# Substitutions in a minibinder for fission yeast Tum1

The target was the probable 3-mercaptopyruvate sulfurtransferase (tum1) of Schizosaccharomyces pombe.

Target sequence: MFSVGKKISFILPIKGVLQKLKDNAQKTVLLDATWYLPTDTKNGKKEYLESRLPGAQYFDIDEAKDHKNPLPHMLPPADEFASYVGKLGIDRNTNVIIYDRKGFFSSPRVFWTFKVFGHEHVFLFPNAFNAWKTEGLELETGEPRTPKPVVYEGAKLNKDLVASFDDIVKVIESPDAAGVHIVDARAHERFLGNVPESRPGLASGHIPTSINIPFTETTAAGITAPKPEEDLEKVFSSHGLTDKSVPIITSCGSGVTASVLFAALKECGFKDVRVYDESWSGYGKRANEDSSLLATGP

Starting minibinder: DWTEVELYIIMALWIFYLAAEYLEKGKYDEALQMINLALKYAHRAHELSKKYGHTDLAEAAKRLIEAIEKLLQAIELAMQGDPEKAQRYIEKALELAQRADEILEKF

In silico complex, binder last:
């Protein structure tokens, strides 16, 4: 992969993963970032404890969070992020390859989290279990290894990758002057306001001025992998996203599927993409109390 | 570009080093499970390399099988309470694995 005159891809096929594992000069850690909606009967940590890619560590988005914030999955403080990943044997120079069992669902959230704290050697491995099986490779079972802890230096929140509620308000109050696209990754019926939200106290609808690109429009074979870049560009252009220099803020229910759009947009070369970490979990409460924050319908 | 043989050698080496880590930490059951998986991959690589006529990769797979067998012996010695002799077998296993690594780096 060349950096000169070509885009560097952070989405690795199995061949790219094996090349990282082969590299003896730089440590590689595989991360299982499997997470399921609370309504799902499956549990990602339980599945990880039963089987995993050989040597993989588990990244729990429900543990690696801001425990002082009642909203789900909010980014942890930088020092707590550093402590968390250091216990997984990850330092700043470690190649981190992230997968999830659904394919391309929760792993982009963890990818985004690493990028937010300045970790550049981070990659996504979509469709990991199917790819592994296709090559005749087996999973590791039994008790997972406990890596030797390391010190993670220099974790610092990059504000250029995170949007706040105040950032959203600035856009909706002055949409022409802001020049920012707000993109909602939720299912279309939730965007329209046609179905109630599963969490209590949340308005049904969307952020005024936002456009809806359900994250499944960016994935192939359900949610097992992102679409190829050419097809992703068609998806985004069909929604009016053609100028790759225009700032984009992605949102969803709680920041997980907004990160799928983040990864897809970055793969297509969009230069300025942020995730609204609160997403509807925070915004929808405010919109329930203040109708000027709420839009419904197309 | 990857061949099927290279894939199995890379994975056998990766898993071999995981087994060595388990052994270092005294997790003998886990080390045995990893070493048996590494052996399976190394044998598959050896069989395929001979089938396809890849002489250098066949040699790498053979060295890796030897490394894996030495590490298995080291695990058994550690379980029997002879850590000094186990350490000498670990050192030999790592030497043999390095030879396989060196051959693989040519590809």
């Amino acid at each position: 992969m060349f950096s000169v005159g070509k885009k560097i891809s952070f989405i690795l096929p199995i061949k790219g993963v094996l090349q990282k594992l082969k590299d003896n000069a730089q440590k590689t850690v595989l991360l299982d970032a499997t997470w399921y909606l609370p309504t799902d009967t499956k549990n990602g940590k339980k599945e990880y404890l039963e089987s995993r890619l050989p040597g993989a560590q588990y990244f729990d988005i429900d543990e690696a969070k801001d425990h002082k914030n009642p909203l789900p999955h909010m980014l942890p403080p930088a020092d707590e992020f550093a402590s968390y990943v250091g216990k997984l044997g990850i330092d700043r120079n470690t190649n981190v390859i992230i997968y999830d069992r659904k394919g391309f669902f929760s792993s982009p959230r963890v990818f985004w989290t690493f990028k937010v704290f300045g970790h550049e050697h981070v990659f996504l491995f979509p469709n990991a279990f199917n790819a592994w099986k296709t090559e005749g490779l087996e999973l590791e079972t039994g008790e997972p290894r406990t890596p030797k802890p390391v010190v993670y230096e220099g974790a610092k929140l990059n504000k250029d990758l995170v949007a706040s509620f105040d950032d959203i308000v600035k856009v909706i109050e002055s949409p022409d002057a802001a020049g920012v696209h707000i993109v909602d990754a939720r299912a279309h019926e939730r965007f329209l306001g046609n179905v109630p939200e599963s969490r209590p106290g949340l308005a049904s609808g969307h952020i005024p001025t936002s456009i809806n690109i359900p994250f499944t429009e960016t994935t192939a074979a359900g949610i097992t992998a992102p679409k190829p870049e050419e097809d992703l560009e068609k998806v985004f252009s069909s929604h009016g996203l053609t100028d790759k220099s225009v700032p984009i803020i992605t949102s969803c229910g709680s920041g997980v599927t907004a990160s799928v759009l983040f990864a897809a947009l970055k793969e297509c070369g969009f230069k300025d993409v942020r995730v609204y970490d609160e997403s509807w979990s925070g915004y929808g409460k405010r919109a329930n109390e203040d109708s000027s924050l709420l839009a419904t319908g197309p | 570009d990857w061949t099927e043989v290279e894939l199995y050698i890379i994975m056998a080496l990766w898993i071999f080093y995981l087994a060595a880590e388990y052994l270092e930490k005294g997790k003998y059951d886990e080390a045995l499970q990893m070493i048996n998986l590494a052996l399976k991959y190394a044998h598959r690589a050896h069989e395929l390399s001979k089938k396809y006529g890849h002489t250098d990769l066949a040699e790498a797979a053979k060295r890796l099988i030897e490394a894996i067998e030495k590490l298995l012996q080291a695990i058994e010695l550690a379980m029997q309470g002879d850590p000094e002799k186990a350490q000498r077998y670990i050192e030999k296993a790592l030497e043999l694995a390095q030879r396989a690594d060196e051959i693989l780096e040519k590809f």

All structures and binding outcomes here were predicted by computer, and none came from an experiment.

## The two ends of helix 1

The first variant changed binder Ile10 to Tyr and Met11 to Leu. Ile10 had rested against target Leu18 and Lys22, and Met11 against target Leu18, Trp132 and Leu137. The pair ranked far worse and was dropped. The model could not place the binder reliably. Tyrosine may have been too bulky, or branched leucine a poor stand-in for long, flexible methionine, but the effects were not separated.

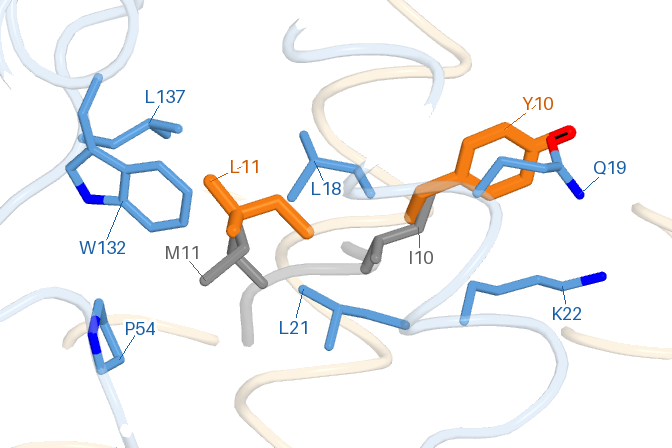
Ile10 to Tyr and Met11 to Leu, with old side chains in gray, new ones in orange and target residues, including Leu18, Lys22, Trp132 and Leu137, in blue. Here and below, any dashes link polar atoms that lie close in one sampled model; a bond that most other predictions lack is treated as absent in the text.

At the other end of the helix, binder Lys25 to Asp was paired with Lys27 to Val in the adjoining loop. Lys25 had hydrogen-bonded to the backbone of target Thr146, while Lys27 only grazed target Glu143 and Thr146. The ranking hardly moved, so the start remained the working design. Asp25 formed a salt bridge with target Arg145 and Val27 found no lasting partner, which suggested a roughly even trade.

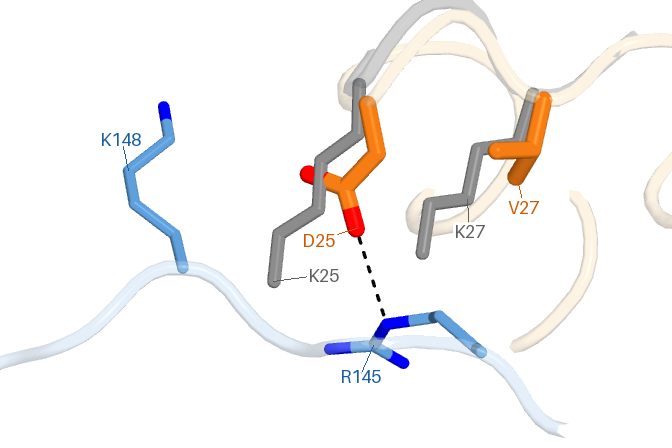
Lys25 to Asp and Lys27 to Val near target Arg145 and Lys148, with the old binder overlaid on the new pose.

Binder Leu7 to Asn came with Lys25 to Tyr. Leu7 had nestled among target Leu18, Glu135 and Leu137, and Lys25 had bonded to the target Thr146 backbone. By the model, this variant was less likely to bind, and it was set aside. No dependable pose emerged. Putting a polar amide between leucines was a plausible cost, although the tyrosine could also have contributed.

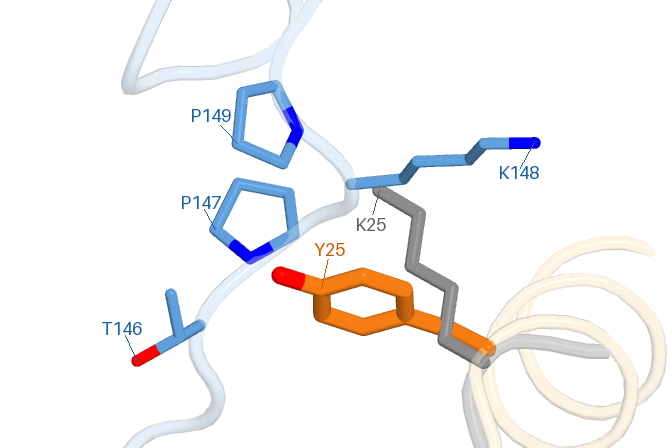
Lys25 to Tyr with target Thr146 through Pro149, the old binder overlaid on the new pose.

Next came binder Trp2 to Val and Leu7 to Met. Trp2, in the loop before helix 1, had no stable contact, whereas Leu7 touched target Leu18, Glu135 and Leu137. This variant ranked far better and became the working design. Val2 lay against target Leu18 and hydrogen-bonded through its backbone to target Lys15, while Met7 kept leucine's partners. The smaller valine may have let the loop settle, and methionine may have fitted the patch more closely, so the credit belonged to the pair.

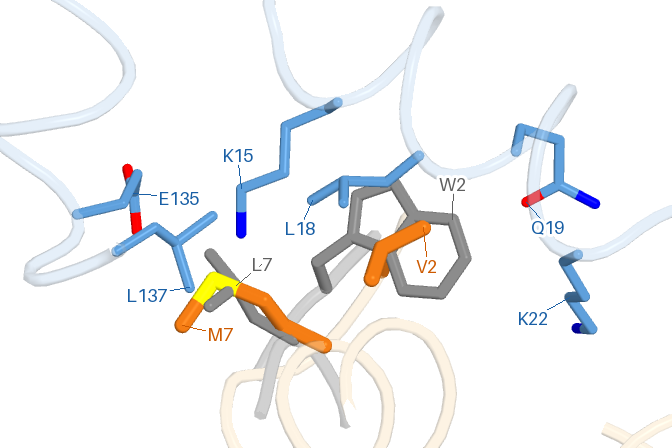
Trp2 to Val and Leu7 to Met beside target Lys15, Leu18, Glu135 and Leu137.

## Polar contacts along the target's Glu138 to Thr146 loop

In binder helix 2, Gln33 to His replaced a side chain that had hydrogen-bonded to target Thr141. The substitution was predicted to be harmless but no help, and was not kept. His33 only brushed Thr141. Elsewhere binder Val2 lost its contacts and binder Glu6 gained a salt bridge to target Lys22, so gains and losses perhaps cancelled.

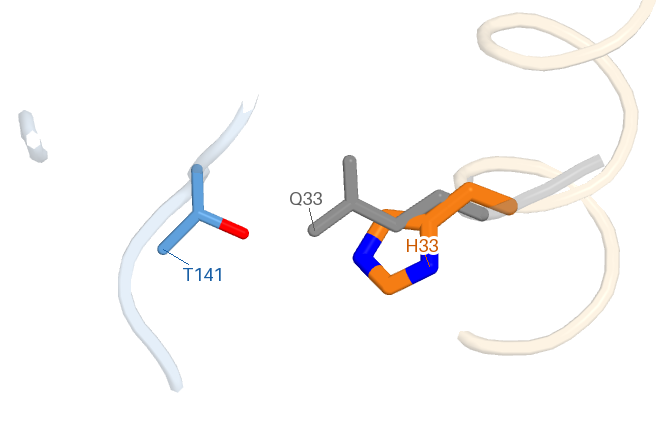
Gln33 to His next to target Thr141.

Another variant combined binder Val2 to Trp with Glu21 to His. Val2 had contacted target Lys15 and Leu18, and Glu21 had formed a salt bridge with target Arg145. The model rated it far less likely to bind, and the working design stood. With no trustworthy pose, the cause stayed open: a bulky ring at position 2 and the loss of a negative charge facing arginine were both candidates.

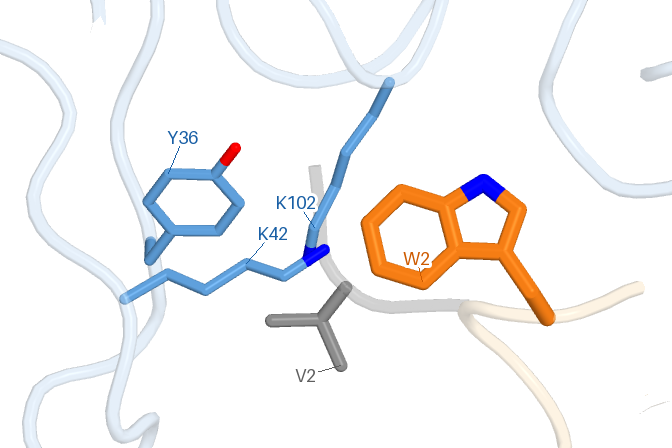
Val2 to Trp with target Tyr36, Lys42 and Lys102, the old binder overlaid on the new pose.

Binder Tyr22 to Glu was tested alone. The tyrosine had lain against target Arg145, hydrogen-bonding to its backbone and to target Glu140. The variant ranked worse and was discarded. Glu22 still touched Arg145 and even formed a salt bridge with it, but the bond to Glu140 was gone. A new charge pair apparently could not replace a broad ring with a hydrogen-bond donor at its tip.

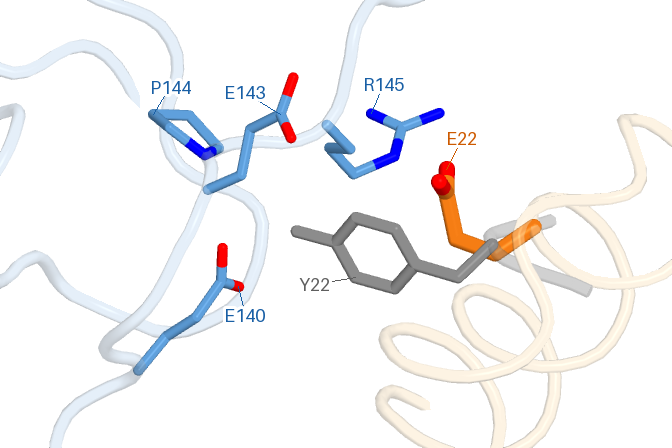
Tyr22 to Glu among target Glu140, Glu143, Pro144 and Arg145.

Binder Val2 to Trp was then paired with Lys40 to Gln. Val2 had engaged target Lys15 and Leu18, and Lys40, in helix 2, had a salt bridge to target Glu138. The combination was predicted to be very harmful and was not adopted. Again the binder's placement was uncertain. Tryptophan at position 2 was now a recurring suspect, but it had never been restored alone, and each companion substitution removed a salt-bridging residue.

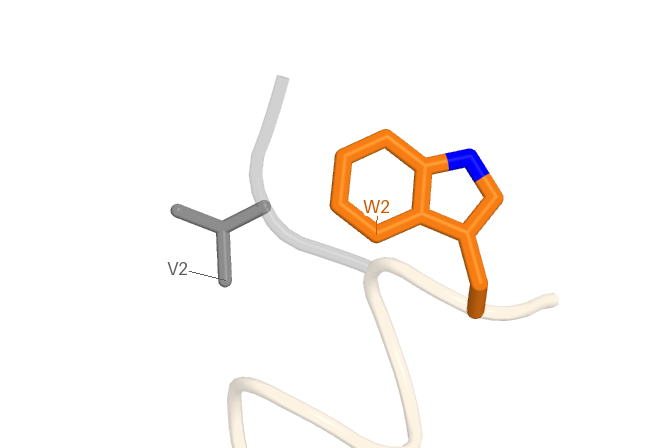
Val2 to Trp with the old binder overlaid on the new pose and no target residue near enough to draw.

Binder Lys25 to Gln altered the residue that hydrogen-bonded to the backbone of target Thr146. The model found this variant more likely to bind, and it became the working design. Gln25 kept that bond and also settled against Thr146, while binder Leu18 and Glu21 gained packing with target Arg145. A neutral amide probably supplied the hydrogen bond without holding a positive charge near the arginine.

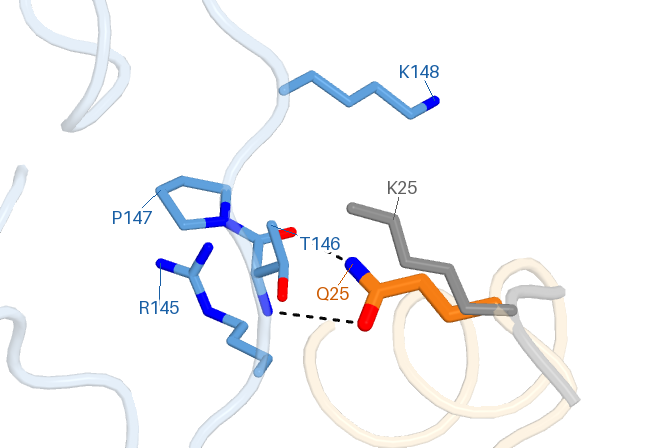
Lys25 to Gln alongside target Arg145, Thr146, Pro147 and Lys148.

## The middle of helix 1 and the turn into helix 2

Binder Trp14 to Tyr, Lys27 to Ile and Gln33 to Lys were made together. Trp14 had touched target Leu21, Thr28 and Leu30 and bonded to the target Pro54 backbone. Lys27 by now had a salt bridge to target Glu143 and a bond to the target Pro144 backbone, while Gln33 merely skimmed target Thr141.

The variant ranked worse and was not kept. Tyr14 retained Leu21 and Pro54 but no longer reached Thr28 or Leu30, and Ile27 and Lys33 made only glancing contact. Both the smaller ring and the loss of Lys27's polar bonds could have explained the drop.

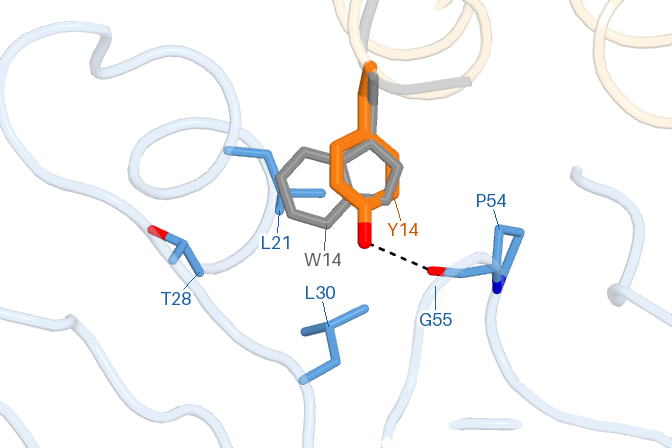
Trp14 to Tyr among target Leu21, Thr28, Leu30, Pro54 and Gly55.

The next variant carried binder Glu24 to Asp, Glu30 to Arg and Phe107 to Ser. Glu24 had scarcely reached target Lys148, Glu30 had sat near the likewise negative target Glu143, and the backbone of Phe107 had bonded to target Lys22. Together they were predicted to be helpful, and all three entered the working design.

Arg30 formed a salt bridge with target Glu140, bonded to the backbones of target Thr141 and Glu143, and lay along target Gly142 and Glu143, though it also approached the positive target Arg52. Asp24 and Ser107 made little or no contact. Reversing the charge beside an acidic loop was the likeliest explanation, but no variant isolated it.

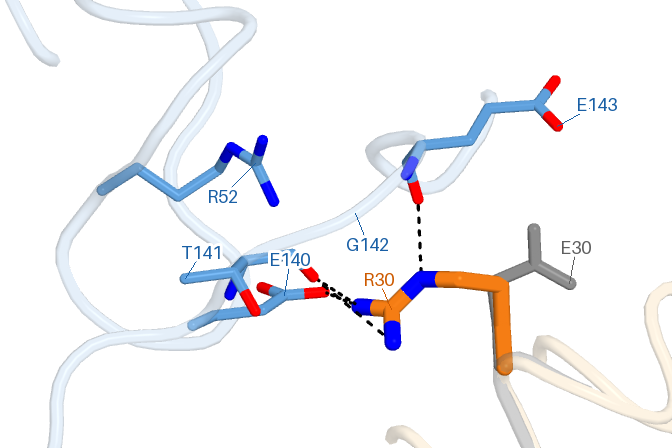
Glu30 to Arg with target Arg52 and Glu140 through Glu143.

Binder Tyr22 to Lys followed. In this working design the tyrosine had bonded to target Glu140 and the backbones of target Glu143 and Arg145, with its ring against target Pro144 and Arg145. Binding became less likely, by the model, so tyrosine stayed. The lysine offered only a hydrogen bond to the Pro144 backbone. Since both charges had fared worse here, the site seemed to depend on tyrosine's shape and hydrogen bonding.

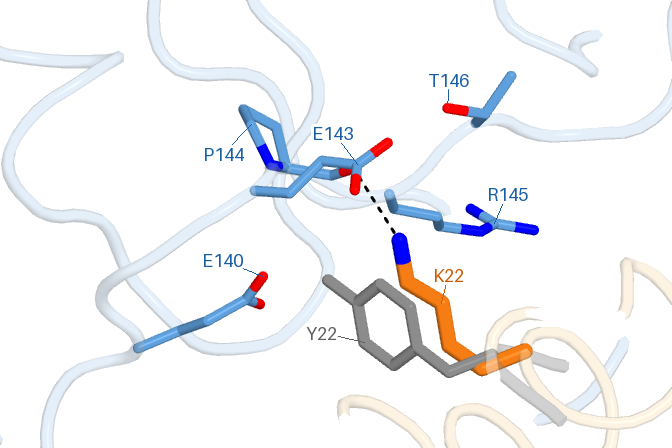
Tyr22 to Lys facing target Glu140 and Glu143 through Thr146.

## Packing around target Leu18 and Leu137

Binder Ile10 to Val shortened a side chain that had touched target Leu18, Leu21 and Lys22. It ranked slightly worse, and isoleucine was retained. Val10 still met target Leu21 and Lys22 but fell short of target Leu18, consistent with a small packing penalty for the missing carbon.

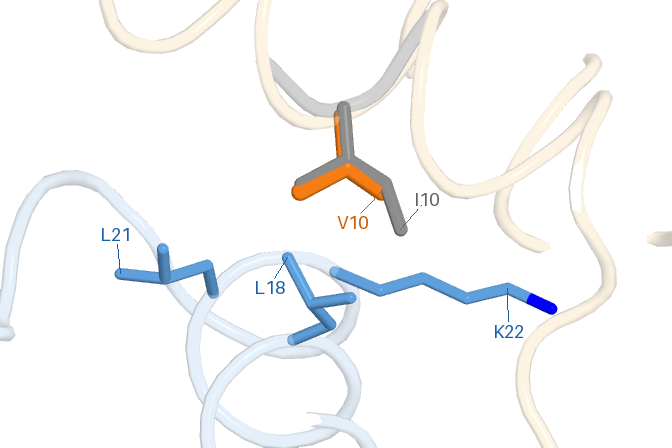
Ile10 to Val with target Leu18, Leu21 and Lys22.

Binder Ile10 to Gln was combined with Gln25 to Asp and Tyr41 to Arg. Ile10 had contacted target Leu18, Leu21 and Lys22, and Gln25 had held target Thr146. Tyr41 had leaned on target Leu137 and bonded to the target Glu138 backbone. The variant ranked far worse and was rejected. It gave no reliable pose to inspect. Asp25 had been tolerated in an earlier pairing, so polar side chains at the packing positions 10 and 41 seemed the likelier cause.

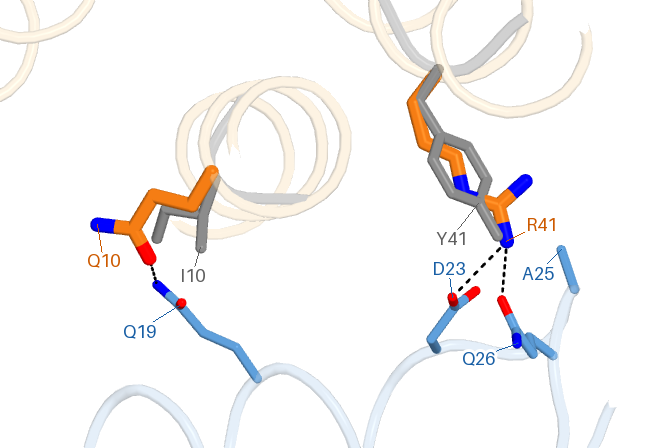
Ile10 to Gln and Tyr41 to Arg with target Gln19, Asp23, Ala25 and Gln26, the old binder overlaid on the new pose.

## The whole interface

The best design carried Trp2 to Val, Leu7 to Met, Glu24 to Asp, Lys25 to Gln, Glu30 to Arg and Phe107 to Ser. It ranked far better than the start, and its interface was predicted with confidence.

Its sequence: DVTEVEMYIIMALWIFYLAAEYLDQGKYDRALQMINLALKYAHRAHELSKKYGHTDLAEAAKRLIEAIEKLLQAIELAMQGDPEKAQRYIEKALELAQRADEILEKS

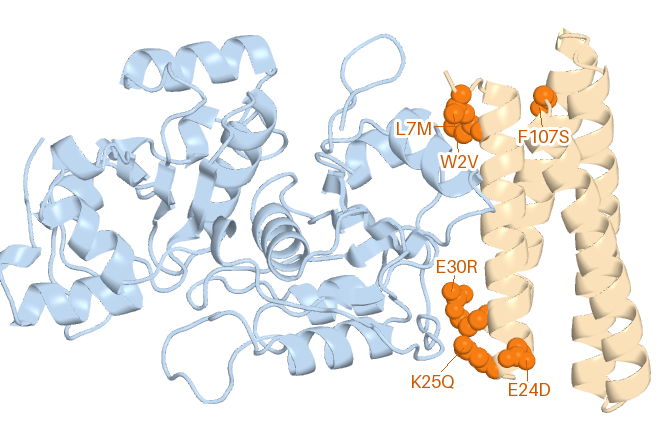
The final complex, with the target in pale blue, the binder in pale orange and side chains that differ from the start as orange spheres.

The predictions favored a hydrophobic face on helix 1, with binder Met7, Ile10 and Met11 covering the patch formed by target Leu18, Leu21, Trp132 and Leu137. A small nonpolar Val2 lay at one end of that face, and the large ring of Trp14 reached target Thr28 and Leu30 farther along. From helix 2, binder Tyr41 added aromatic packing against target Leu137.

Along the target's Glu138 to Thr146 loop, the model preferred matched charges and hydrogen bonds to the backbone. Single substitutions gave the clearest support to binder Tyr22 and Gln25. Support for acidic binder Glu21 opposite target Arg145, and for basic binder Lys27, Arg30 and Lys40 opposite the target's glutamates, came from contacts and combined substitutions.

By these predictions, a charged residue at binder position 22 was best avoided, as was, more mildly, a shorter side chain at 10. Tryptophan at 2, polar residues at 7 or 10, leucine at 11, tyrosine at 14 and arginine at 41 also appeared in poorer variants, though always alongside other substitutions.